# An antibody Fv against a bacterial cupin

One arginine stands out at this site as its only helical residue, set among strands and loops. The target is an alphaproteobacterial (S)-ureidoglycine aminohydrolase cupin domain-containing protein. All structures and binding effects here come from computer models, not measurements.

Target: MTNLLAIDANPSMEPELGSPRPERVIEGDPKNKSWDIEATADNKVTSGVWEVEPGAWNVVKDSWEFMTIISGHSELIEDGGETIVLKPGISCVMRPGFRGVWRVHETTRKFWVIYDADALPANAAG

Starting Fv: VH: EVQLVESGGGLVQPGGSLKLSCAASGFTFSRYAMHWVRQASGKGLEWVGRIEGSNREEATAYAASMRGRLTISRDDSKNTAFLQMNSLKSDDTAMYYCVIVAGYRFSQWGQGTLVTVSS VL: DIVMTQSPLSLSVTPGEPASISCRSSQSLLFTNGFTFLEWYLQKPGQSPQPLIYLASNRASGVPDRFSGSGSGTDFTLKIIRVEAEDAGTYYCMQLLRRPVTFGQGTRLEIK

Modelled complex:
């Protein structure tokens, strides 16, 4: 067992395919791919790679997320707030309670780390 | 105590629709991925799909054989997940279970609700 | 899809004797965090599946210590040291590493 893991921007494992909930979609058909690569034993920290096709949807965050854009062009537009342009090299944080729109102009791929203080441990369900 | 109770099963004709519910109690429902698994009488178990918790933006996924005919949803204010099934066929006849994933395993199963698709 | 293959598909055992069920996956079930996402279930007639083993070798809560899981990579074994009448039913292995989640065909255990 090693204590060092590299996360490739182009993971070799198969991604999980998904979409935002239909009622949150605003424009297009923003299908996504998720590569869930790392998780701590308590499941409070997870990370990997994620990619989304052009479109727009309403984002609802209940966890803390740091992300770094690998490729593409999109915008994060906070409800009643600022817009962040997402392009290669940009990192940003979505805090718990963030509500806004992710509008994707060109297929956007990111590294991500999610911290969820309220995640339940492996052996607990209540 | 953690509990999952499925409901909404019954007899339906081919081509019909049915909405199943999975009522959860005893835990913080919104944080859990909810899965649906089915079993035809005398047969093995088959994964149907899942909806993630709020920490993963409630993303959905479906088995290829069921894609296009199913919608999995959740209402966290009611601690309930749903499976909407459309264009039902006779080979969809099965017991349908909801299952939570906690700690890298299928940690809790419901008792199931029977769906019978028959003319 | 990861194919899960169980053997034997049927097993008849005298009470007090050991039983062993094999499960093979078409791909390694080892994840990057060191966990192996293989589970075992017992389904008794008329009941929902009951968890036995998770992460290849950990007994679920309330499972007697006569049950044990072992194996790694693609080859897994469920063992019952001394079979009891209440152990009758169908045993399934399942992988939770990749979607779709897939199950073995089941192994029917009968008590002589």
């Amino acid at each position: 067992m090693t204590n060092l893991l590299a996360i490739d921007a182009n993971p070799s494992m198969e991604p999980e395919l998904g979409s935002p909930r239909p009622e949150r979609v605003i424009e297009g058909d923003p299908k996504n791919k998720s590569w869930d690569i790392e998780a701590t034993a308590d499941n409070k920290v997870t990370s990997g790679v994620w990619e989304v096709e052009p479109g727009a949807w309403n984002v609802v965050k209940d966890s803390w997320e740091f992300m770094t854009i690998i490729s593409g062009h999109s915008e994060l537009i906070e409800d009643g707030g600022e817009t962040i342009v997402l392009k290669p090299g940009i990192s940003c944080v979505m805090r718990p309670g963030f509500r806004g729109v992710w509008r994707v102009h060109e297929t956007t791929r990111k590294f991500w780390v999610i911290y969820d203080a309220d995640a339940l441990p492996a052996n607990a369900a209540g | 105590e953690v509990q999952l109770v499925e409901s909404g099963g019954g007899l339906v004709q081919p081509g019909g629709s049915l909405k199943l519910s999975c009522a959860a109690s005893g835990f913080t429902f919104s944080r859990y991925a909810m899965h649906w698994v089915r079993q035809a009488s005398g047969k093995g178990l088959e994964w149907v799909g899942r909806i993630e918790g709020s920490n993963r933006e409630e993303a959905t996924a479906y088995a290829a054989s069921m894609r296009g005919r199913l919608t999995i949803s959740r209402d966290d204010s009611k601690n309930t997940a749903f499976l909407q099934m459309n264009s039902l066929k006779s080979d969809d006849t099965a017991m349908y279970y909801c299952v939570i994933v906690a700690g890298y395993r299928f940690s809790q199963w419901g008792q199931g609700t029977l769906v019978t698709v028959s003319s | 899809d990861i194919v899960m293959t169980q053997s034997p598909l049927s097993l008849s055992v005298t009470p007090g004797e050991p039983a062993s069920i094999s499960c093979r996956s078409s791909q390694s079930l080892l994840f990057t965090n060191g966990f192996t996402f293989l589970e075992w279930y017992l389904q008794k007639p008329g009941q929902s599946p009951q968890p036995l083993i998770y992460l290849a070798s950990n007994r679920a809560s309330g499972v007697p210590d006569r049950f044990s899981g072992s194996g790694s990579g693609t080859d897994f074994t469920l063992k019952i040291i001394r079979v009891e009448a209440e152990d009758a039913g169908t045993y399934y292995c399942m992988q939770l590493l990749r979607r779709p989640v897939t199950f073995g065909q089941g192994t029917r255990l009968e008590i002589k």

Numbering is sequential along each chain. Binder residues are marked VH or VL, and unmarked ones belong to the target. Each mutant is compared with the reference, the best design so far.

## The target's tail and acidic patches

How do VH A102P and VL Y54H alter recognition? VH Ala102 grazes Ala122, and VL Tyr54 grazes Asn123. Predicted recognition worsens, and the mutant cannot be docked reliably. Proline may constrain CDR-H3, but such faint contacts explain little.

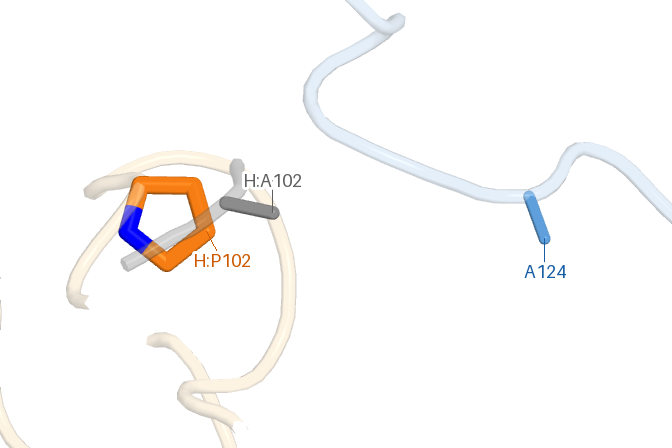
VH A102P is shown near Ala124, with the old side chain gray, the new one orange and the target blue. Here and below, any dashes link polar atoms that lie close in one sampled model; the description keeps to bonds found in a majority of the models.

Should we expect VH R31N, N55Q and G103W to leave binding intact? VH Arg31 forms salt bridges with Asp116 and Asp118 and hydrogen-bonds to the Asp62 backbone. The VH Asn55 backbone bonds to Ser63, and VH Gly103 brushes Ala122. Predicted binding declines, and placement is uncertain. Lost charge or added bulk could be responsible.

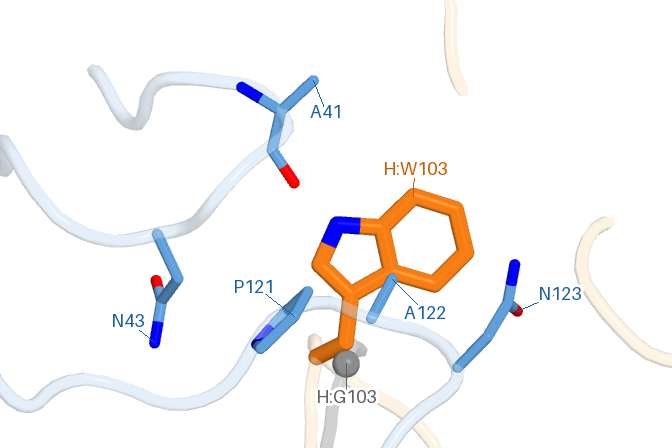
VH G103W is overlaid on the earlier pose beside Ala41, Asn43 and Pro121 to Asn123.

Do VH R31Y, VL F31I and VL T32F favour binding? Besides the salt bridges of VH Arg31, they affect VL Phe31, lying against Asp36 and Ile37, and VL Thr32, touching Leu5 and bonding to the Ile37 backbone. They strongly disfavour predicted binding. No dependable model emerges, perhaps because charge pairing and CDR-L1 fit suffer together.

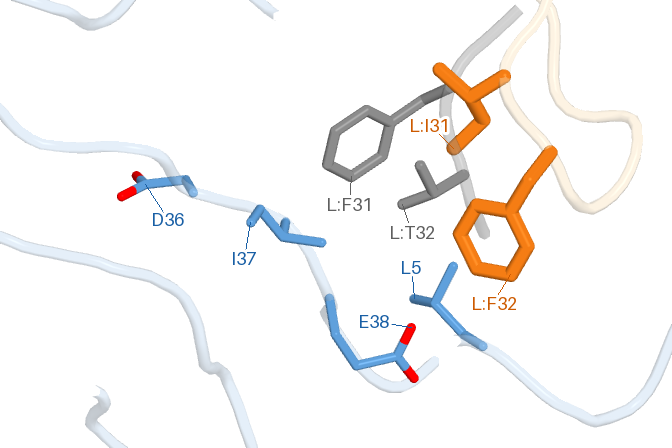
VL T32F and F31I are overlaid on the earlier pose near Leu5, Asp36, Ile37 and Glu38.

What do VH G103D, VL F31I and VL R99K do to recognition? The old residues meet Ala122, the Asp36–Ile37 stretch and, through a salt bridge, Glu16, respectively. Predicted recognition is far worse, with no trustworthy pose. Lysine keeps the charge, so suspicion also falls on the new acid and the missing ring.

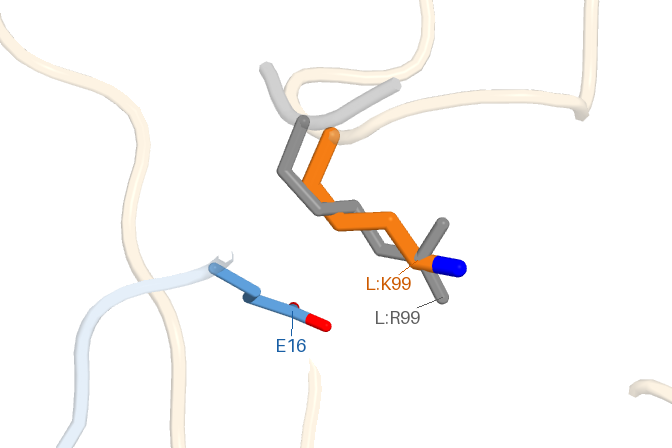
VL R99K is shown with Glu16.

Will VH R56M and VL G34A change binding? VH Arg56 pairs with Asp36 and hydrogen-bonds to Thr46, while VL Gly34 skims Met1. Predicted binding falls sharply. The arrangement is unresolved, but methionine can supply neither of arginine's polar links, a plausible cost.

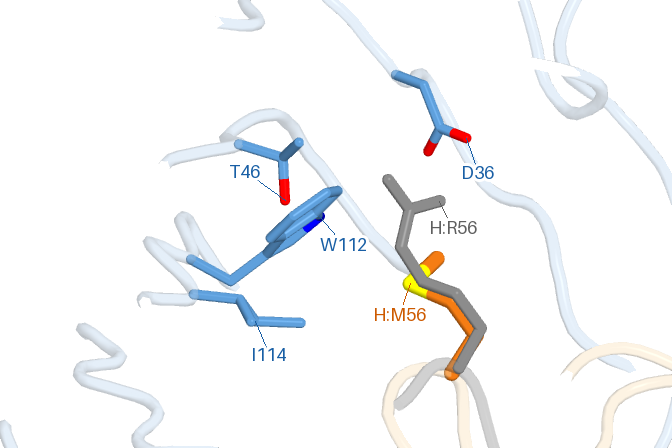
VH R56M is shown near Asp36, Thr46, Trp112 and Ile114.

Do VH R31K and VL R98S help or hinder? VH Arg31 bridges Asp116 and Asp118, and VL Arg98 rests against Met13. They hinder predicted binding and leave the docking in doubt. Lysine may span two carboxylates less well than arginine, though the shorter serine could equally matter.

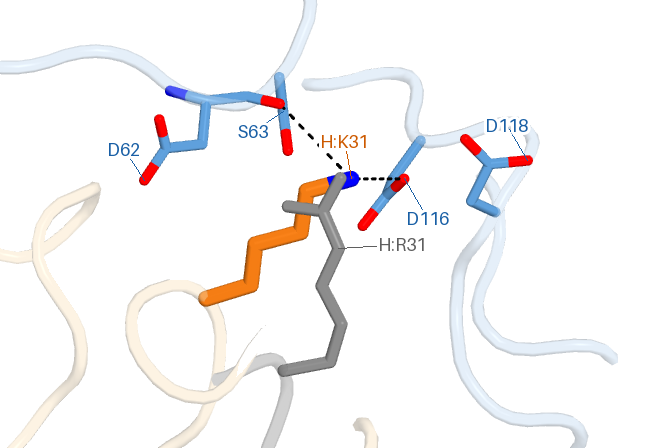
VH R31K is shown among Asp62, Ser63, Asp116 and Asp118.

## CDR-H2 and the surrounding loops

How do VH Y32F and VL T32P affect recognition? VH Tyr32 leans on Leu120, and VL Thr32 contacts Leu5 and the Ile37 backbone. Predicted recognition is about the same, so the reference stays. In a shifted pose, VH Phe32 covers Ala119 and Leu120, and VL Pro32 meets Met13 and Ile37. VL Asn33 gains a hydrogen bond to Glu38, while VH Glu58 loses its salt bridge to Arg21. Gains and losses seem to cancel.

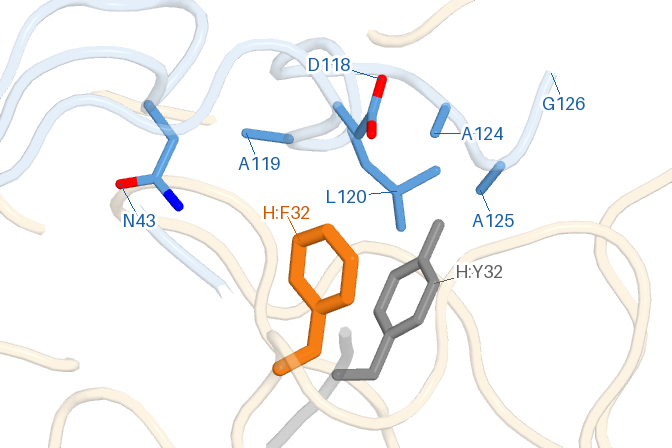
VH Y32F is shown with nearby residues including Asp118, Ala119 and Leu120.

Should binding survive VH E57D, VH E58D and VL T32S unchanged? VH Glu57 lies against Lys61, VH Glu58 pairs with Arg21 and Arg24, and VL Thr32 touches Leu5 and Ile37. Predicted binding weakens, without a reliable structure. Each side chain loses a carbon, and any could contribute.

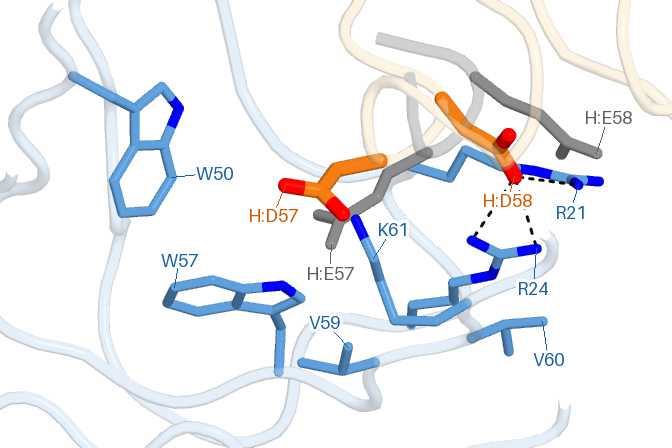
VH E57D and E58D are shown near Arg21, Arg24, Trp57 and Lys61.

Do VH S54R, VH A102S and VL T32S favour binding? VH Ser54 hydrogen-bonds to Asp62, VH Ala102 grazes Ala122, and VL Thr32 sits by Leu5 and Ile37. They disfavour predicted binding, and no placement is convincing. Arginine might complement Asp62, but it could also crowd the site or repel Arg24.

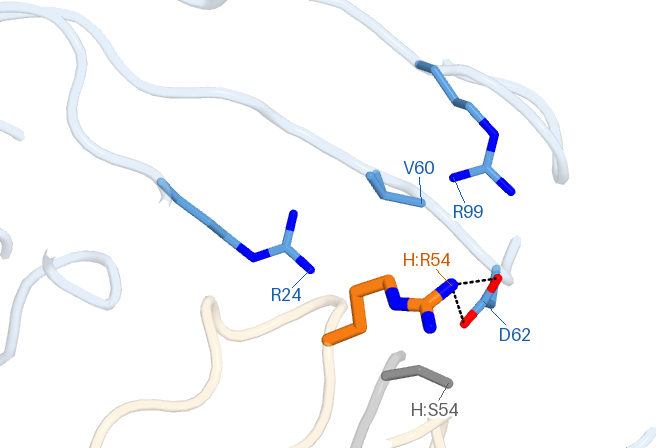
VH S54R is shown with the target's Arg24, Val60, Asp62 and Arg99.

How does recognition respond to just VH E58D and VL T32S? VH Glu58 engages Arg21 and Arg24, and VL Thr32 engages Leu5 and Ile37. Predicted recognition worsens, again with an uncertain pose. Aspartate may fall short of the arginines, although the serine remains a suspect.

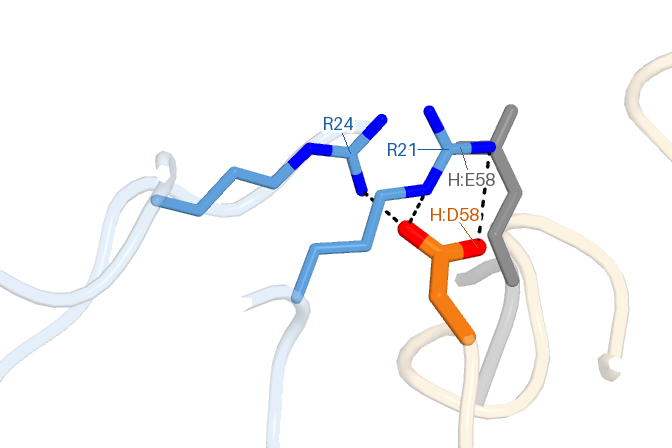
VH E58D is shown with Arg21 and Arg24.

Can we expect VH G103A and VL R98K to preserve binding? VH Gly103 brushes Ala122, and VL Arg98 touches Met13. Predicted binding drops, and the complex is poorly defined. Every mutant replacing this glycine loses ground, suggesting a need for space or flexibility, but none replaces it alone.

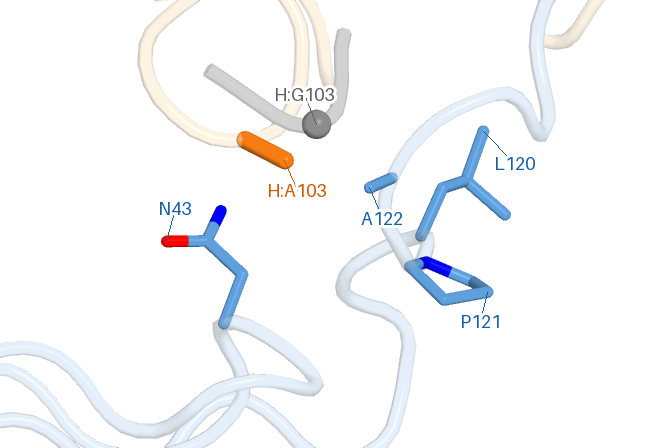
VH G103A is shown beside Asn43, Leu120, Pro121 and Ala122.

Do VH E57D, VL A60Y and VL P100S work for or against binding? VH Glu57 touches Lys61, while VL Ala60 and VL Pro100 have no consistent partner. They favour predicted binding, and this mutant becomes the reference.

The pose shifts. VH Asp57 nestles against Trp57 and hydrogen-bonds to it, VL Tyr60 reaches Ala125, and VL Ser100 skims Glu16. VH Ser30 and VH Asn55 gain bonds to Asp62, while VH Arg50 loses its salt bridge to Glu16. The shorter acid may suit the tryptophan, and the new ring may support the tail. Since VH E57D also appears in a losing mutant, credit stays with the combination.

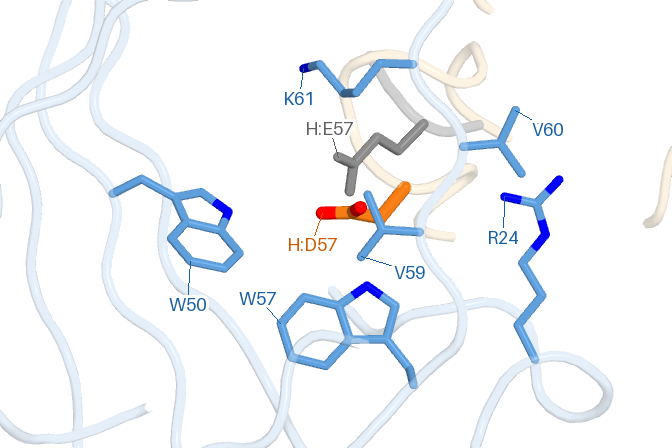
VH E57D is shown among Arg24, Trp50, Trp57, Val59, Val60 and Lys61.

## The strand around Asp36 and its neighbours

How do VH Y104F and VL F31Y alter recognition? In the reference, VH Tyr104 rests on Ala39, and VL Phe31 on Met13, Asp36 and Ile37. Predicted recognition improves, and both substitutions carry forward into a new reference.

Both rings keep their partners, and VL Tyr31 adds a hydrogen bond to the Asp36 backbone. Elsewhere, VH Phe27 meets Leu120, and VH Ser54 trades Asp62 for Arg24. A hydroxyl plausibly pays where it finds an acceptor and is dispensable against alanine, though the two effects are not separated.

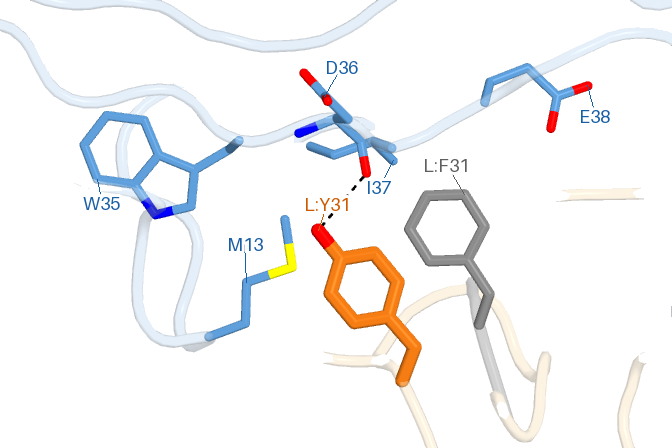
VL F31Y is shown with Met13 and Trp35 to Glu38.

Should VH E52D and VL T32S leave binding intact? VH Glu52 has no regular target partner, and VL Thr32 now only grazes Met13. Predicted binding deteriorates greatly. VH Asp52 remains unengaged, and VL Ser32 bonds to the Ile37 backbone, but backbone bonds from VH Ser54 to Arg24 and VH Arg105 to Asn123 vanish. The damage may be indirect, as the local contacts do not explain it.

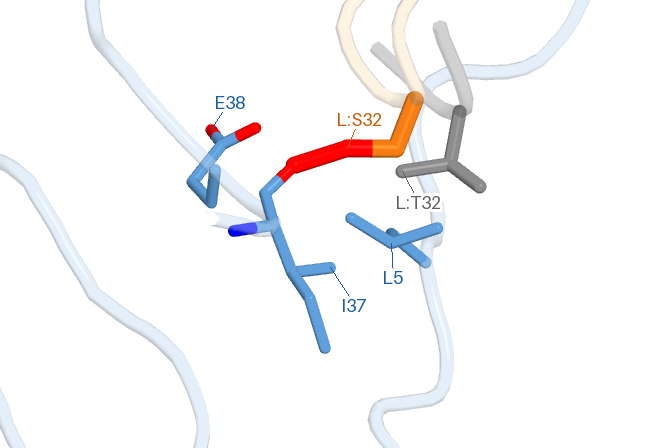
VL T32S is shown near Leu5, Ile37 and Glu38, with the old binder overlaid on the new pose.

Do VL N33Q and S61F favour binding? VL Asn33 lightly contacts Leu5 and Ile37. VL Ser61 lies against Ala124 and shares a backbone hydrogen bond with Asn123. The pair strongly disfavours predicted binding. VL Gln33 settles against Leu5, but VL Phe61 loses hold of the target, as do the links from VH Arg105 to Asn123 and VH Phe106 to Leu120. Despite gains elsewhere, the bulky ring probably dislodges the tail.

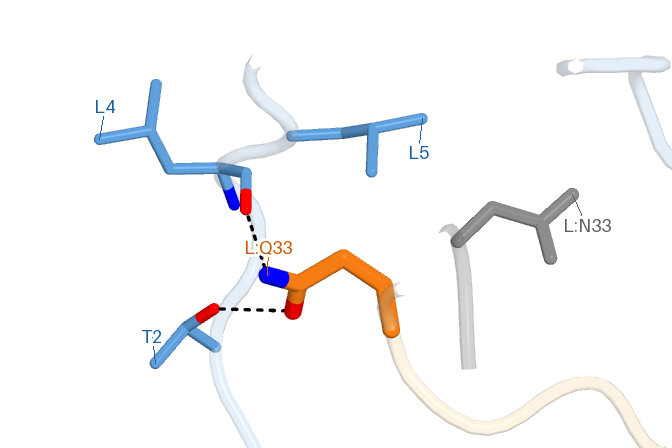
VL N33Q is shown near Thr2, Leu4 and Leu5, with the old binder overlaid on the new pose.

What happens to recognition with VH G53L, VL Y31F and VL R98N? VH Gly53 has no lasting contact, and VL Tyr31 bonds to the Asp36 backbone. VL Arg98 now forms salt bridges with Glu14 and Glu16 and bonds to the Glu14 and Pro15 backbone. Predicted recognition is much worse, with no dependable structure. Losing the hydroxyl and charge is a likely cause, and leucine may also strain CDR-H2.

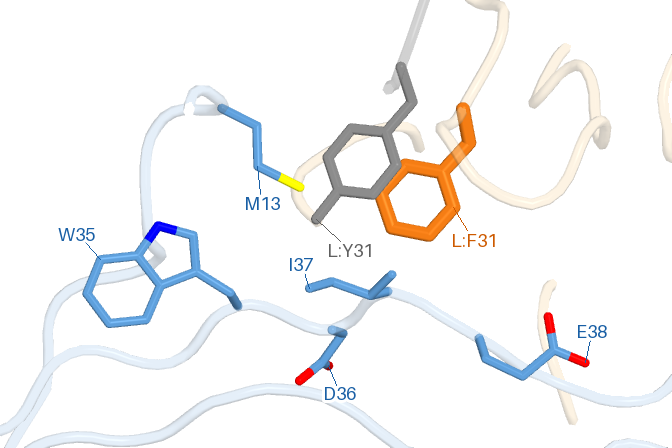
VL Y31F is shown beside Met13 and Trp35 to Glu38.

## What this target wants

The best design carries VH E57D and Y104F with VL F31Y, A60Y and P100S. Its predicted binding is far better than the starting Fv's, with moderate confidence in the interface.

Final Fv: VH: EVQLVESGGGLVQPGGSLKLSCAASGFTFSRYAMHWVRQASGKGLEWVGRIEGSNRDEATAYAASMRGRLTISRDDSKNTAFLQMNSLKSDDTAMYYCVIVAGFRFSQWGQGTLVTVSS VL: DIVMTQSPLSLSVTPGEPASISCRSSQSLLYTNGFTFLEWYLQKPGQSPQPLIYLASNRYSGVPDRFSGSGSGTDFTLKIIRVEAEDAGTYYCMQLLRRSVTFGQGTRLEIK

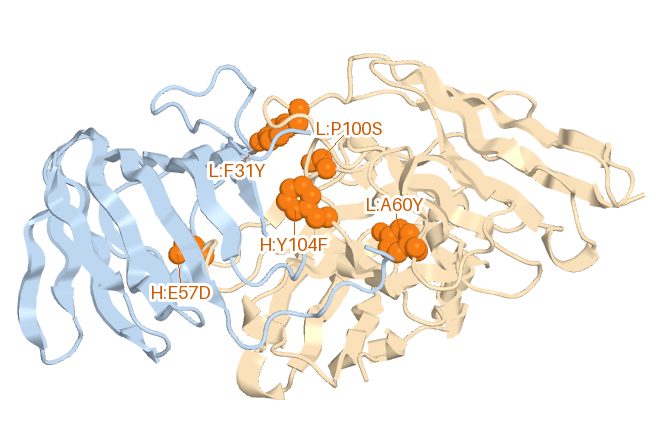
The final complex shows the target in pale blue, the binder in pale orange and the changed side chains as orange spheres.

The predictions favour complementary charges: VH Arg31 at Asp116, VH Arg56 at Asp36, and VL Arg98 at Glu14 and Glu16, with VL Arg99 alongside. Arg24 and Arg21 take acids, a short VH Asp57 that also meets Trp57 and a longer VH Glu58. Small polar residues at VH 30, 54 and 55 supply hydrogen bonds around Val60 to Ser63.

The models also favour rings: VL Tyr31 on the Asp36 strand, VH Phe104 on Ala39, VH Phe27, Tyr32 and Phe106 around Leu120, and VL Tyr60 by Asn123. VL Ser61 and VH Arg105 hold the tail through backbone bonds.

They argue against replacing those binder arginines, shortening VH Glu58, enlarging VH Gly103 or VL Ser61, and putting serine at VL 32. Every mutant combines substitutions, so each preference remains an inference.